The target is a DUF4469 domain-containing protein from unclassified Candidatus Rokubacteria, possibly just one domain of it: MDEQTGGPYLHFAVFCENVIEDKQGVLSLIRIIDRTVLTAAGPDAPEKMPPFPFSATIALGFKSGFAKGSWQVRIRPTNPDGQPLPEVSLPMQLEGDDRGQNIVLPVQLTLEQEGLYWFDVFVADALVTRMPFRVVYQRVSIRR

Our starting design is a minibinder of 91 residues: MEFLEEVKVISSFEYPEYNSIGFFFQLNGENVIAFFDKDDEDLGFEVVKVKDVTFFLYEEDGEVKLKKVKEGELEKFLKYVDELEEKRKNR

This is the structural model for those sequences.
Amino acid sequence: MDEQTGGPYLHFAVFCENVIEDKQGVLSLIRIIDRTVLTAAGPDAPEKMPPFPFSATIALGFKSGFAKGSWQVRIRPTNPDGQPLPEVSLPMQLEGDDRGQNIVLPVQLTLEQEGLYWFDVFVADALVTRMPFRVVYQRVSIRR
Amino acid sequence: MEFLEEVKVISSFEYPEYNSIGFFFQLNGENVIAFFDKDDEDLGFEVVKVKDVTFFLYEEDGEVKLKKVKEGELEKFLKYVDELEEKRKNR
Repeated sequence: MDEQTGGPYLHFAVFCENVIEDKQGVLSLIRIIDRTVLTAAGPDAPEKMPPFPFSATIALGFKSGFAKGSWQVRIRPTNPDGQPLPEVSLPMQLEGDDRGQNIVLPVQLTLEQEGLYWFDVFVADALVTRMPFRVVYQRVSIRR
Repeated sequence: MEFLEEVKVISSFEYPEYNSIGFFFQLNGENVIAFFDKDDEDLGFEVVKVKDVTFFLYEEDGEVKLKKVKEGELEKFLKYVDELEEKRKNR
């Protein structure tokens, strides 16, 4: 067995509004974000954020190092109260060396509270990063 | 009404506890929800301004509607609102 170990390595982990992949597999990450704002208008806007649909894209990049074969990536969200939300699990294939894999994962969920969410990213059960996402609810009331 | 135009509503929600309805839409890429309280019988409409755009929420035939004031038509719209307020105060 090769005594050298190392990898896989995280290259990037972001939320963005869109991802464009060209024919060579090169990504363009369009509007990297770490928060969203829901603006409620009207004098009767509720004090607590109502549930609303949210869409964004998670873009992850990994580089192999000495890692080869199939590796399990898990993404576990945690709501502002610290309670886990349903996680996503998917495989990635690594070829070793400086080669890697990019993961583009559309996210659609109903946000039920404002505050700081964390998306924990695991590779083979090891935490490799935590992606923060803040939901801000604000009310405006303008008559005439 | 010629000074009003349609709003592309992404979704709407009813809030039975408050007898209110909220309309989700986007304004220049920002998420907005506009609320109307069906129990607020004083005027029967709401005028809401977000980022220099004016919206009109009103009840018609038991249904709450959301419209946007056309660019350049605000003064005409406000005159209409003044007249509508006067009529409802005189009932």

The site centres on a target strand running from Thr36 to Ala41 and the proline-rich stretch that follows, through Phe52 and Pro53. The binder lays its third strand alongside, with Asn31, Ile33 and Phe35 making backbone hydrogen bonds to the target, while its helix reaches the target's Arg144. All the structures and outcomes we look at are computed, and none has been measured in an experiment.

We begin with the starting design as the current lead and make N31P, in the third strand. The mutation is predicted to be harmless. Proline gives up the hydrogen bond to target Thr36 but keeps the contact with Leu38 and a backbone bond to Thr39. Binder Phe35 also loses touch with target Pro50. With no gain, the lead stays.

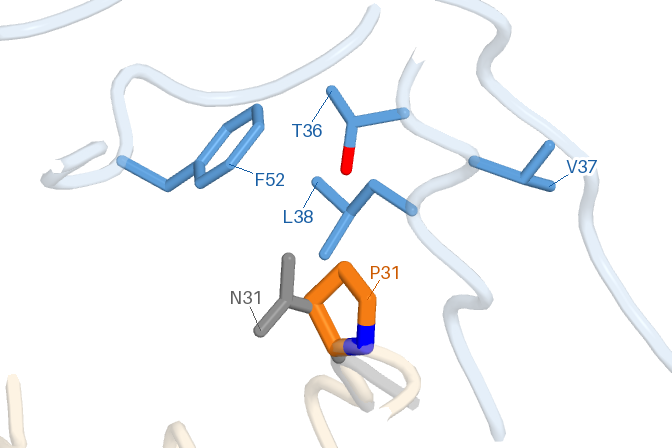
N31P beside target Thr36, Val37, Leu38 and Phe52, with the old side chain gray, the new one orange and the target's residues blue. In every panel, a dashed line is a polar contact in that particular model; a bond that most other predictions lack is treated as absent in the text.

Next comes E46V, in the fourth strand, and predicted binding is about the same. Glutamate rests on target Pro43, close to the like charge of Asp44. Valine keeps the proline contact and removes the charge, to no evident benefit, so we keep glutamate.

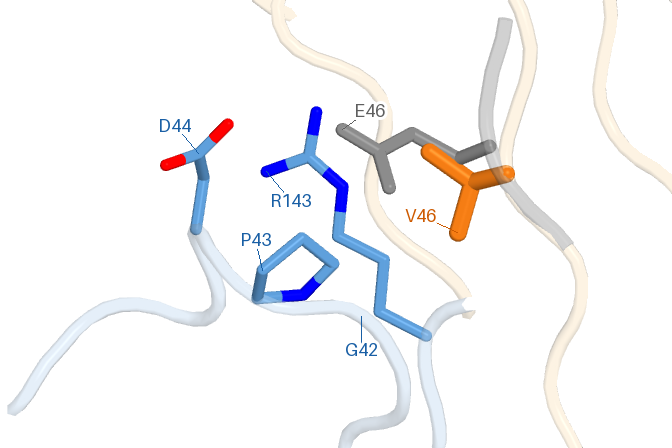
E46V with target Gly42, Pro43, Asp44 and Arg143.

The loop mutation D40N leaves the modelled interface no better or worse. Neither side chain holds a lasting contact with the target. Binder Val81 now meets target Arg144, but the lead is unchanged.

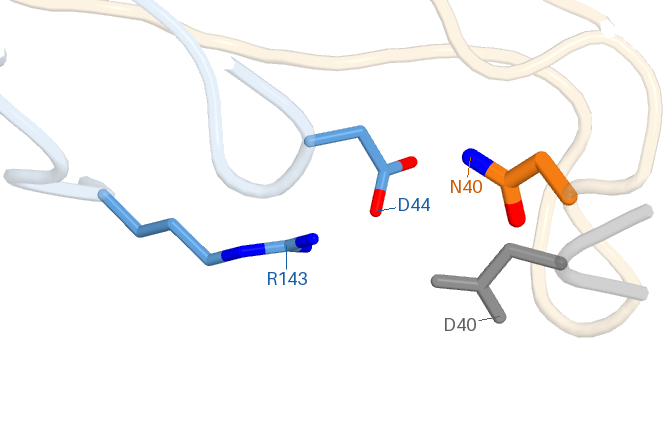
D40N with target Asp44 and Arg143.

Back in the third strand, I33L is predicted to be neutral. Isoleucine lies against target Leu38 and Ala40, whereas leucine reaches Ala40 and Pro50, with the backbone pairing intact. Binder Asn31 gains a hydrogen bond to the backbone of target Val37, while Phe13 and Phe35 lose target Pro53 and Pro50, respectively. The gains and losses may simply cancel.

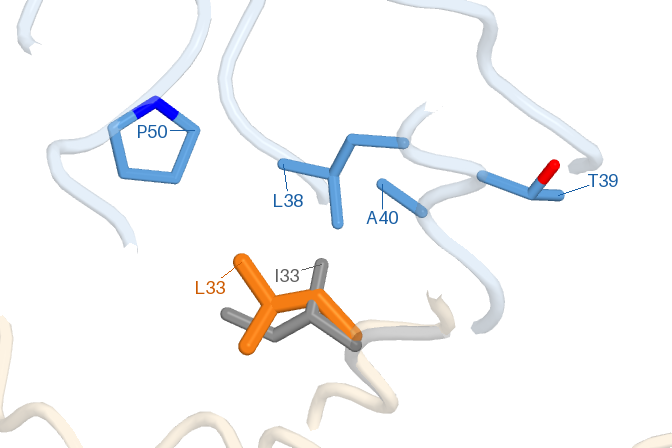
I33L among target Leu38, Thr39, Ala40 and Pro50.

With V47F, in the fourth strand, the modelled interface holds level. Valine only grazes the target's last residues, and the larger ring settles against Arg144. Elsewhere, binder Asn31 picks up target Phe52, and binder Phe35 lets go of target Pro50. There seems to be room for a ring, but no reward.

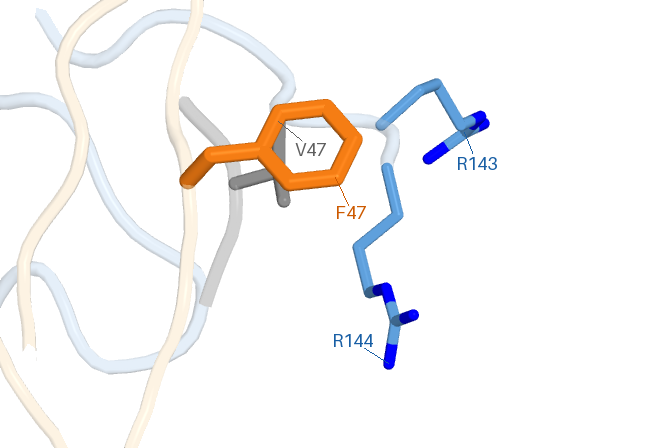
V47F near target Arg143 and Arg144.

The next step combines I33V and E46Y, with little effect on predicted binding. Valine, branched at the same carbon as isoleucine, preserves the contacts with target Leu38 and Ala40 and the backbone pairing. Tyrosine takes glutamate's place on target Pro43. The starting design is still the current lead.

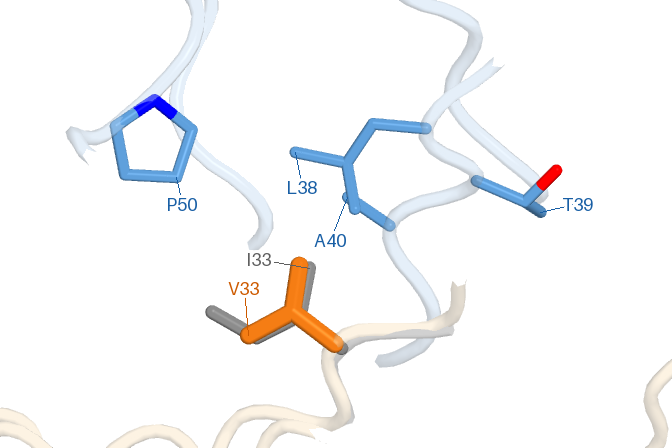
I33V with target Leu38, Thr39, Ala40 and Pro50.

Now we pair A34N with E46K, and the modelled interface deteriorates. Beforehand, Ala34 in the third strand just brushes target Ala41, and Glu46 sits on target Pro43. Afterwards the binder cannot be placed reliably. Lysine might seem a good partner for target Asp44, but this pair cannot tell us what either mutation does alone.

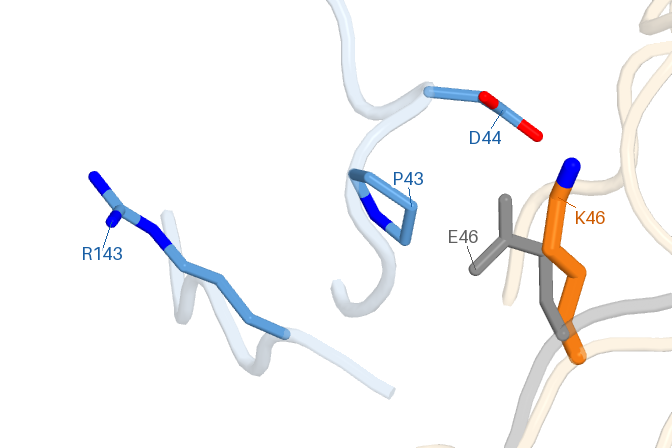
E46K with target Pro43, Asp44 and Arg143.

On the helix, E85Q is predicted to be harmless. The neutral amide loses glutamate's salt bridge to target Arg144 and hardly reaches that residue. This particular bridge therefore looks dispensable, though removing it earns no change of lead.

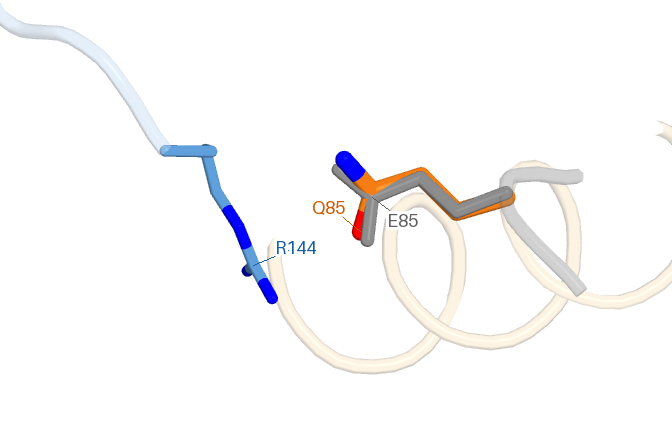
E85Q and target Arg144.

N31S and F35R together are predicted to impair binding severely. In the lead, Asn31 bonds to target Thr36, and Phe35 nestles among target Ala40, Ala45, Pro46 and Pro50. The variant has no dependable bound arrangement. Putting a charge into that nonpolar patch is a plausible cause, although the serine may contribute.

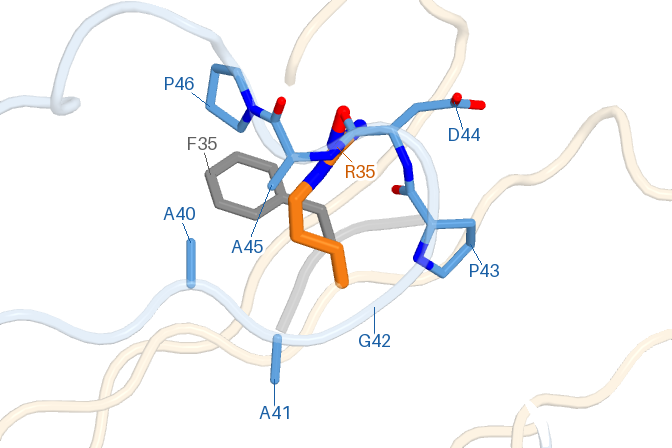
F35R along the target stretch from Ala40 to Pro46.

We then take I33G with E46R, a combination predicted to be harmful. The binder's position becomes uncertain, so we have no new contacts to read. Glycine removes the side chain that covers target Leu38 and Ala40, and it tends to loosen strands, but we cannot separate that from the arginine introduced by target Pro43.

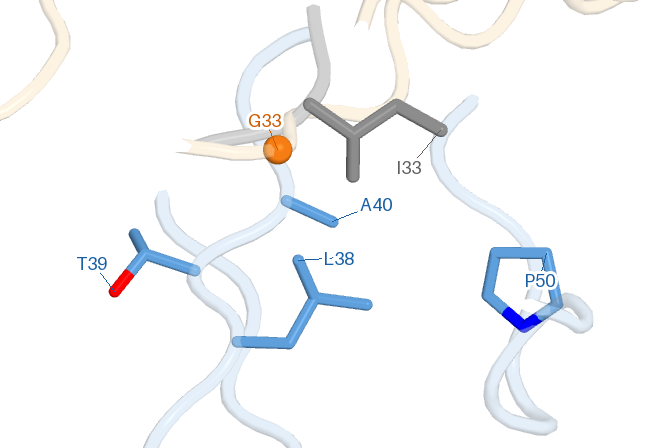
I33G, with the variant laid onto the earlier design's pose, beside target Leu38, Thr39, Ala40 and Pro50.

F13L, in the first strand, comes with the loop mutation Y18V, and the modelled interface improves. Position 13 trades target Pro53 for Pro50. Val18 lightly touches target Asp44, where tyrosine had no stable contact, and binder Asn31 gains target Phe52. The smaller side chains may let the sheet settle better against the target's loop, though neither can take the credit alone. Both go forward in the current lead.

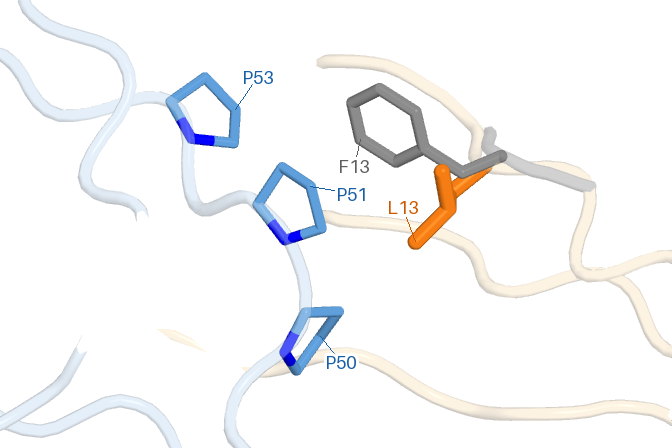
F13L with target Pro50, Pro51 and Pro53.

From this lead, D37L in the third strand is predicted to impair binding. Aspartate lies against target Asp44, like charge beside like charge. Leucine keeps the contact without the repulsion, and binder Tyr15 gains a hydrogen bond to the backbone of target Pro51. These contacts do not explain the loss, and Asp37 stays.

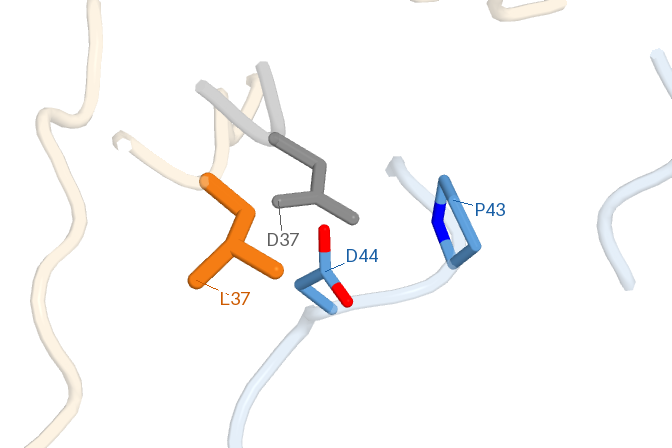
D37L next to target Pro43 and Asp44.

When F24Y, in the second strand, is joined by A34S, the modelled interface deteriorates sharply. Phe24 spans target Leu38, Phe52 and Pro53, but tyrosine retains only Phe52. Serine, like alanine, merely skims target Ala41. Binder Ile33 loses its side-chain contact with target Ala40, as does Asp37 with target Asp44. New contacts to target Pro53 and the backbones of Pro51 and Val37 do not make up the difference.

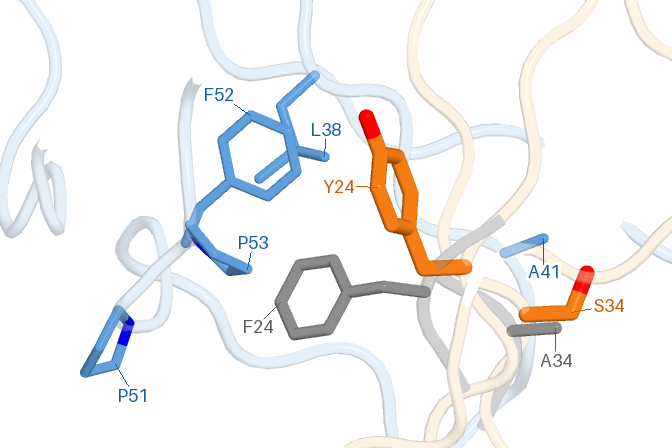
F24Y and A34S with target Leu38, Ala41, Pro51, Phe52 and Pro53.

V50A, in the fourth strand, is predicted to be harmful. Valine makes only a glancing contact with target Ala41, and alanine makes none that persists. So little is lost at the interface that valine's real contribution may be to the binder's own sheet, where branched side chains are generally favored.

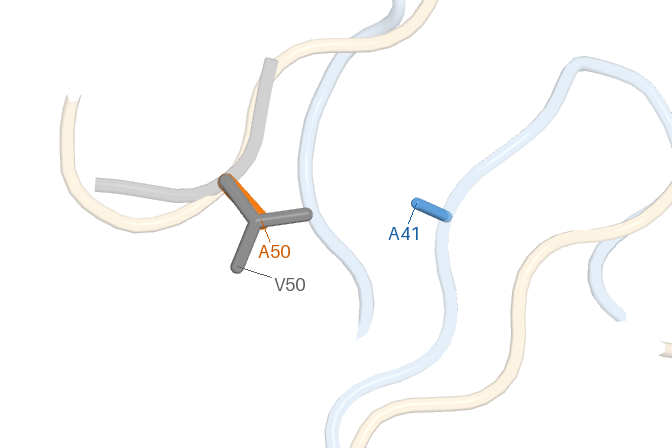
V50A and target Ala41.

The step combining F24V and N31W brings a steep fall in predicted binding. Both original residues lean on target Leu38 and Phe52, and Asn31 also bonds to target Thr36. The variant finds no trustworthy placement. Shrinking one side chain while greatly enlarging the other probably spoils the fit over this shared patch.

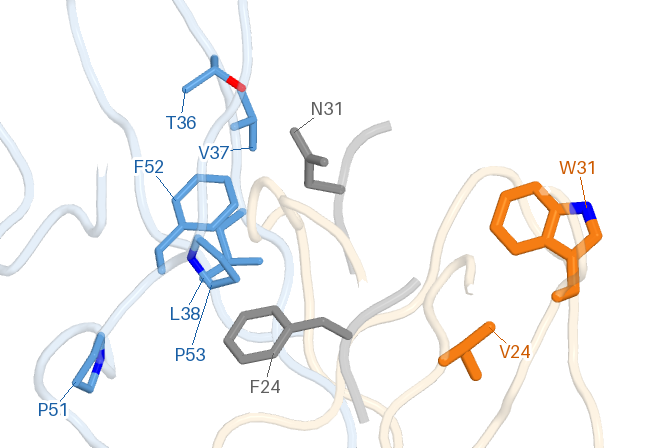
N31W and F24V, superimposed on the earlier design's pose, with target Thr36, Leu38, Phe52 and Pro53.

Next are S20G, in the second strand, and V47D, which together are predicted to be very harmful. In the current lead, Ser20 hydrogen-bonds to target Asp44 and Val47 rests against target Arg144. Aspartate could in principle pair with that arginine, yet no reliable complex emerges. Both new residues are poor strand formers, so the damage may involve the fold as well as the lost hydrogen bond.

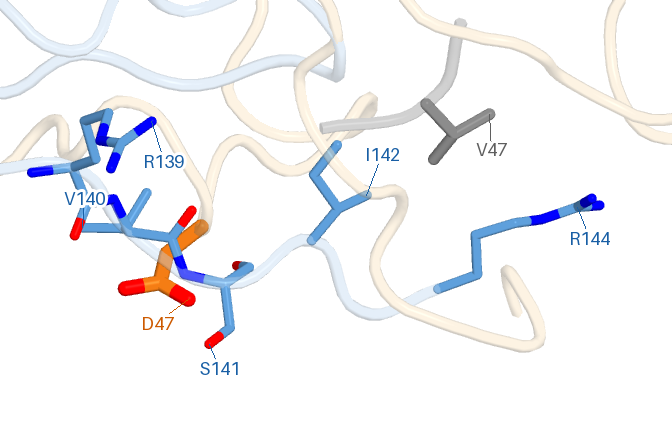
V47D, overlaid on the earlier design's pose, with target Val140, Ile142 and Arg144.

Now A34S comes alone, and it is predicted to impair binding greatly. Alanine scarcely meets target Ala41, yet with serine the binder has no well-defined position. Side chains alternate along a strand, so with 33 and 35 facing the target, 34 may face the binder's core, where a polar group would be costly. That would also fit the earlier pair containing A34N. And since serine alone could account for the decline seen with F24Y, the effect of that tyrosine remains open.

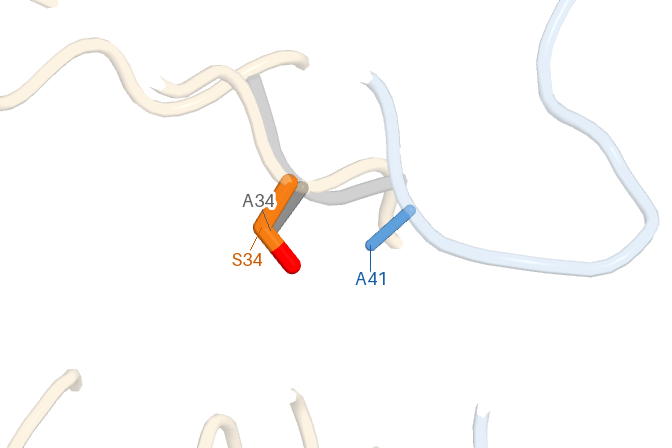
A34S and target Ala41.

In the first strand, Y15L is predicted to be helpful. Tyrosine in the current lead lies on target Pro46, and leucine does the same. A compact, nonpolar side chain may suit the proline ring better, though the contacts themselves show no reason for the gain. Leu15 joins the lead.

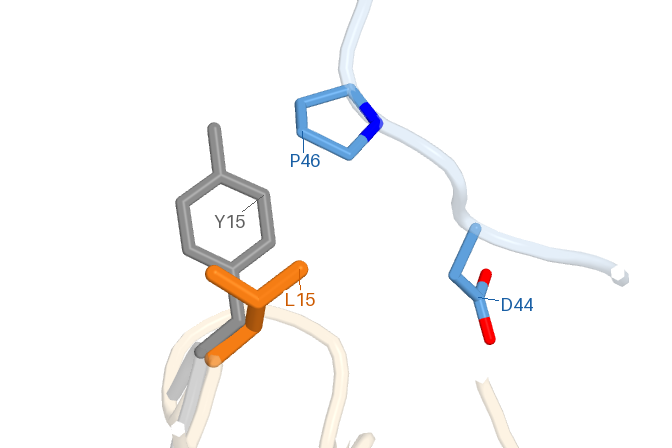
Y15L near target Asp44 and Pro46.

With L43F in a loop and F45I in the fourth strand, the modelled interface deteriorates badly. Position 43 loses a faint contact with target Arg144, position 45 has no consistent target contact before or after, and binder Glu46 slips off target Pro43. The size of the loss suggests disturbed packing within the binder, and neither mutation is kept.

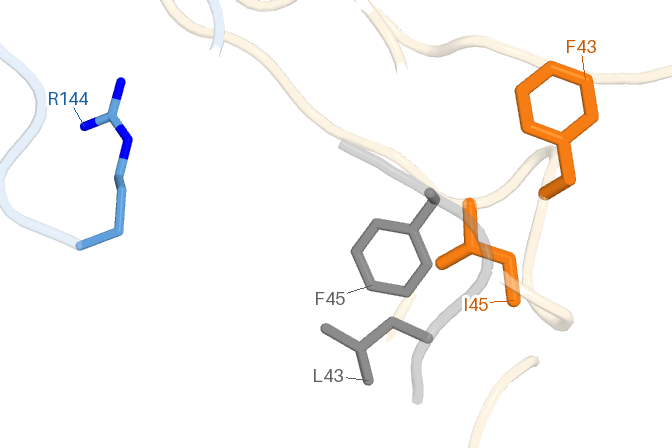
F45I and L43F with target Arg144.

The best design overall carries F13L, Y15L and Y18V. Its interface is modelled with confidence, and it is predicted to bind far better than the start. Here is its sequence: MEFLEEVKVISSLELPEVNSIGFFFQLNGENVIAFFDKDDEDLGFEVVKVKDVTFFLYEEDGEVKLKKVKEGELEKFLKYVDELEEKRKNR

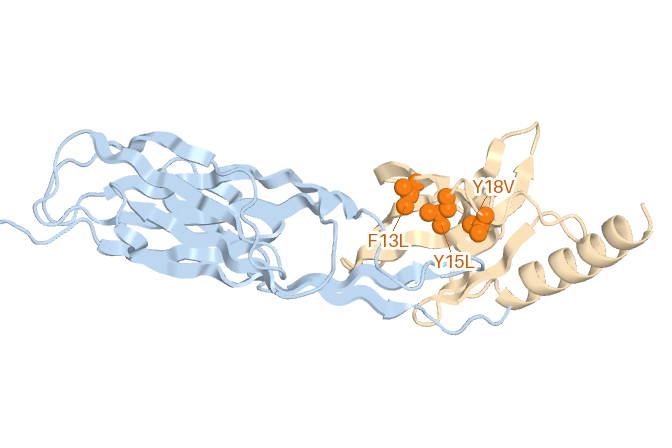
The whole final complex, with the target pale blue, the binder pale orange and the side chains that differ from the start as orange spheres.

So what does this target want from a binder? The predictions favor a strand that pairs with the backbone of target Thr39 and Ala41, supported by mostly nonpolar side chains. Binder Ile33 covers target Leu38 and Ala40, and leucine or valine is tolerated in its place. Binder Phe35 meets target Ala45 and Pro46, Phe24 covers target Leu38, Phe52 and Pro53, and Val48 rests on target Ala41. Both rings look worth keeping, although each is changed only in a pair. Binder Asn31 bonds to target Thr36, but proline does about as well.

The predicted gains come from smaller aliphatic residues facing the target's loop: Leu15 on target Pro46 and, as a pair, Leu13 on target Pro50 with Val18 by target Asp44. Charge is a poorer guide. Binder Asp40 and Glu46 end up in salt bridges with target Arg144, although both positions accept neutral residues in the starting design, and Asp37 is favored over leucine despite the like charge nearby.

Finally, the predictions argue for keeping alanine at binder position 34 and valine at 50. With less certainty, since the evidence comes from pairs, they warn against glycine in the strands, charge at 35 or 47, and reshaping 43 and 45 together. A residue that hardly touches the target may still hold the binding surface in place.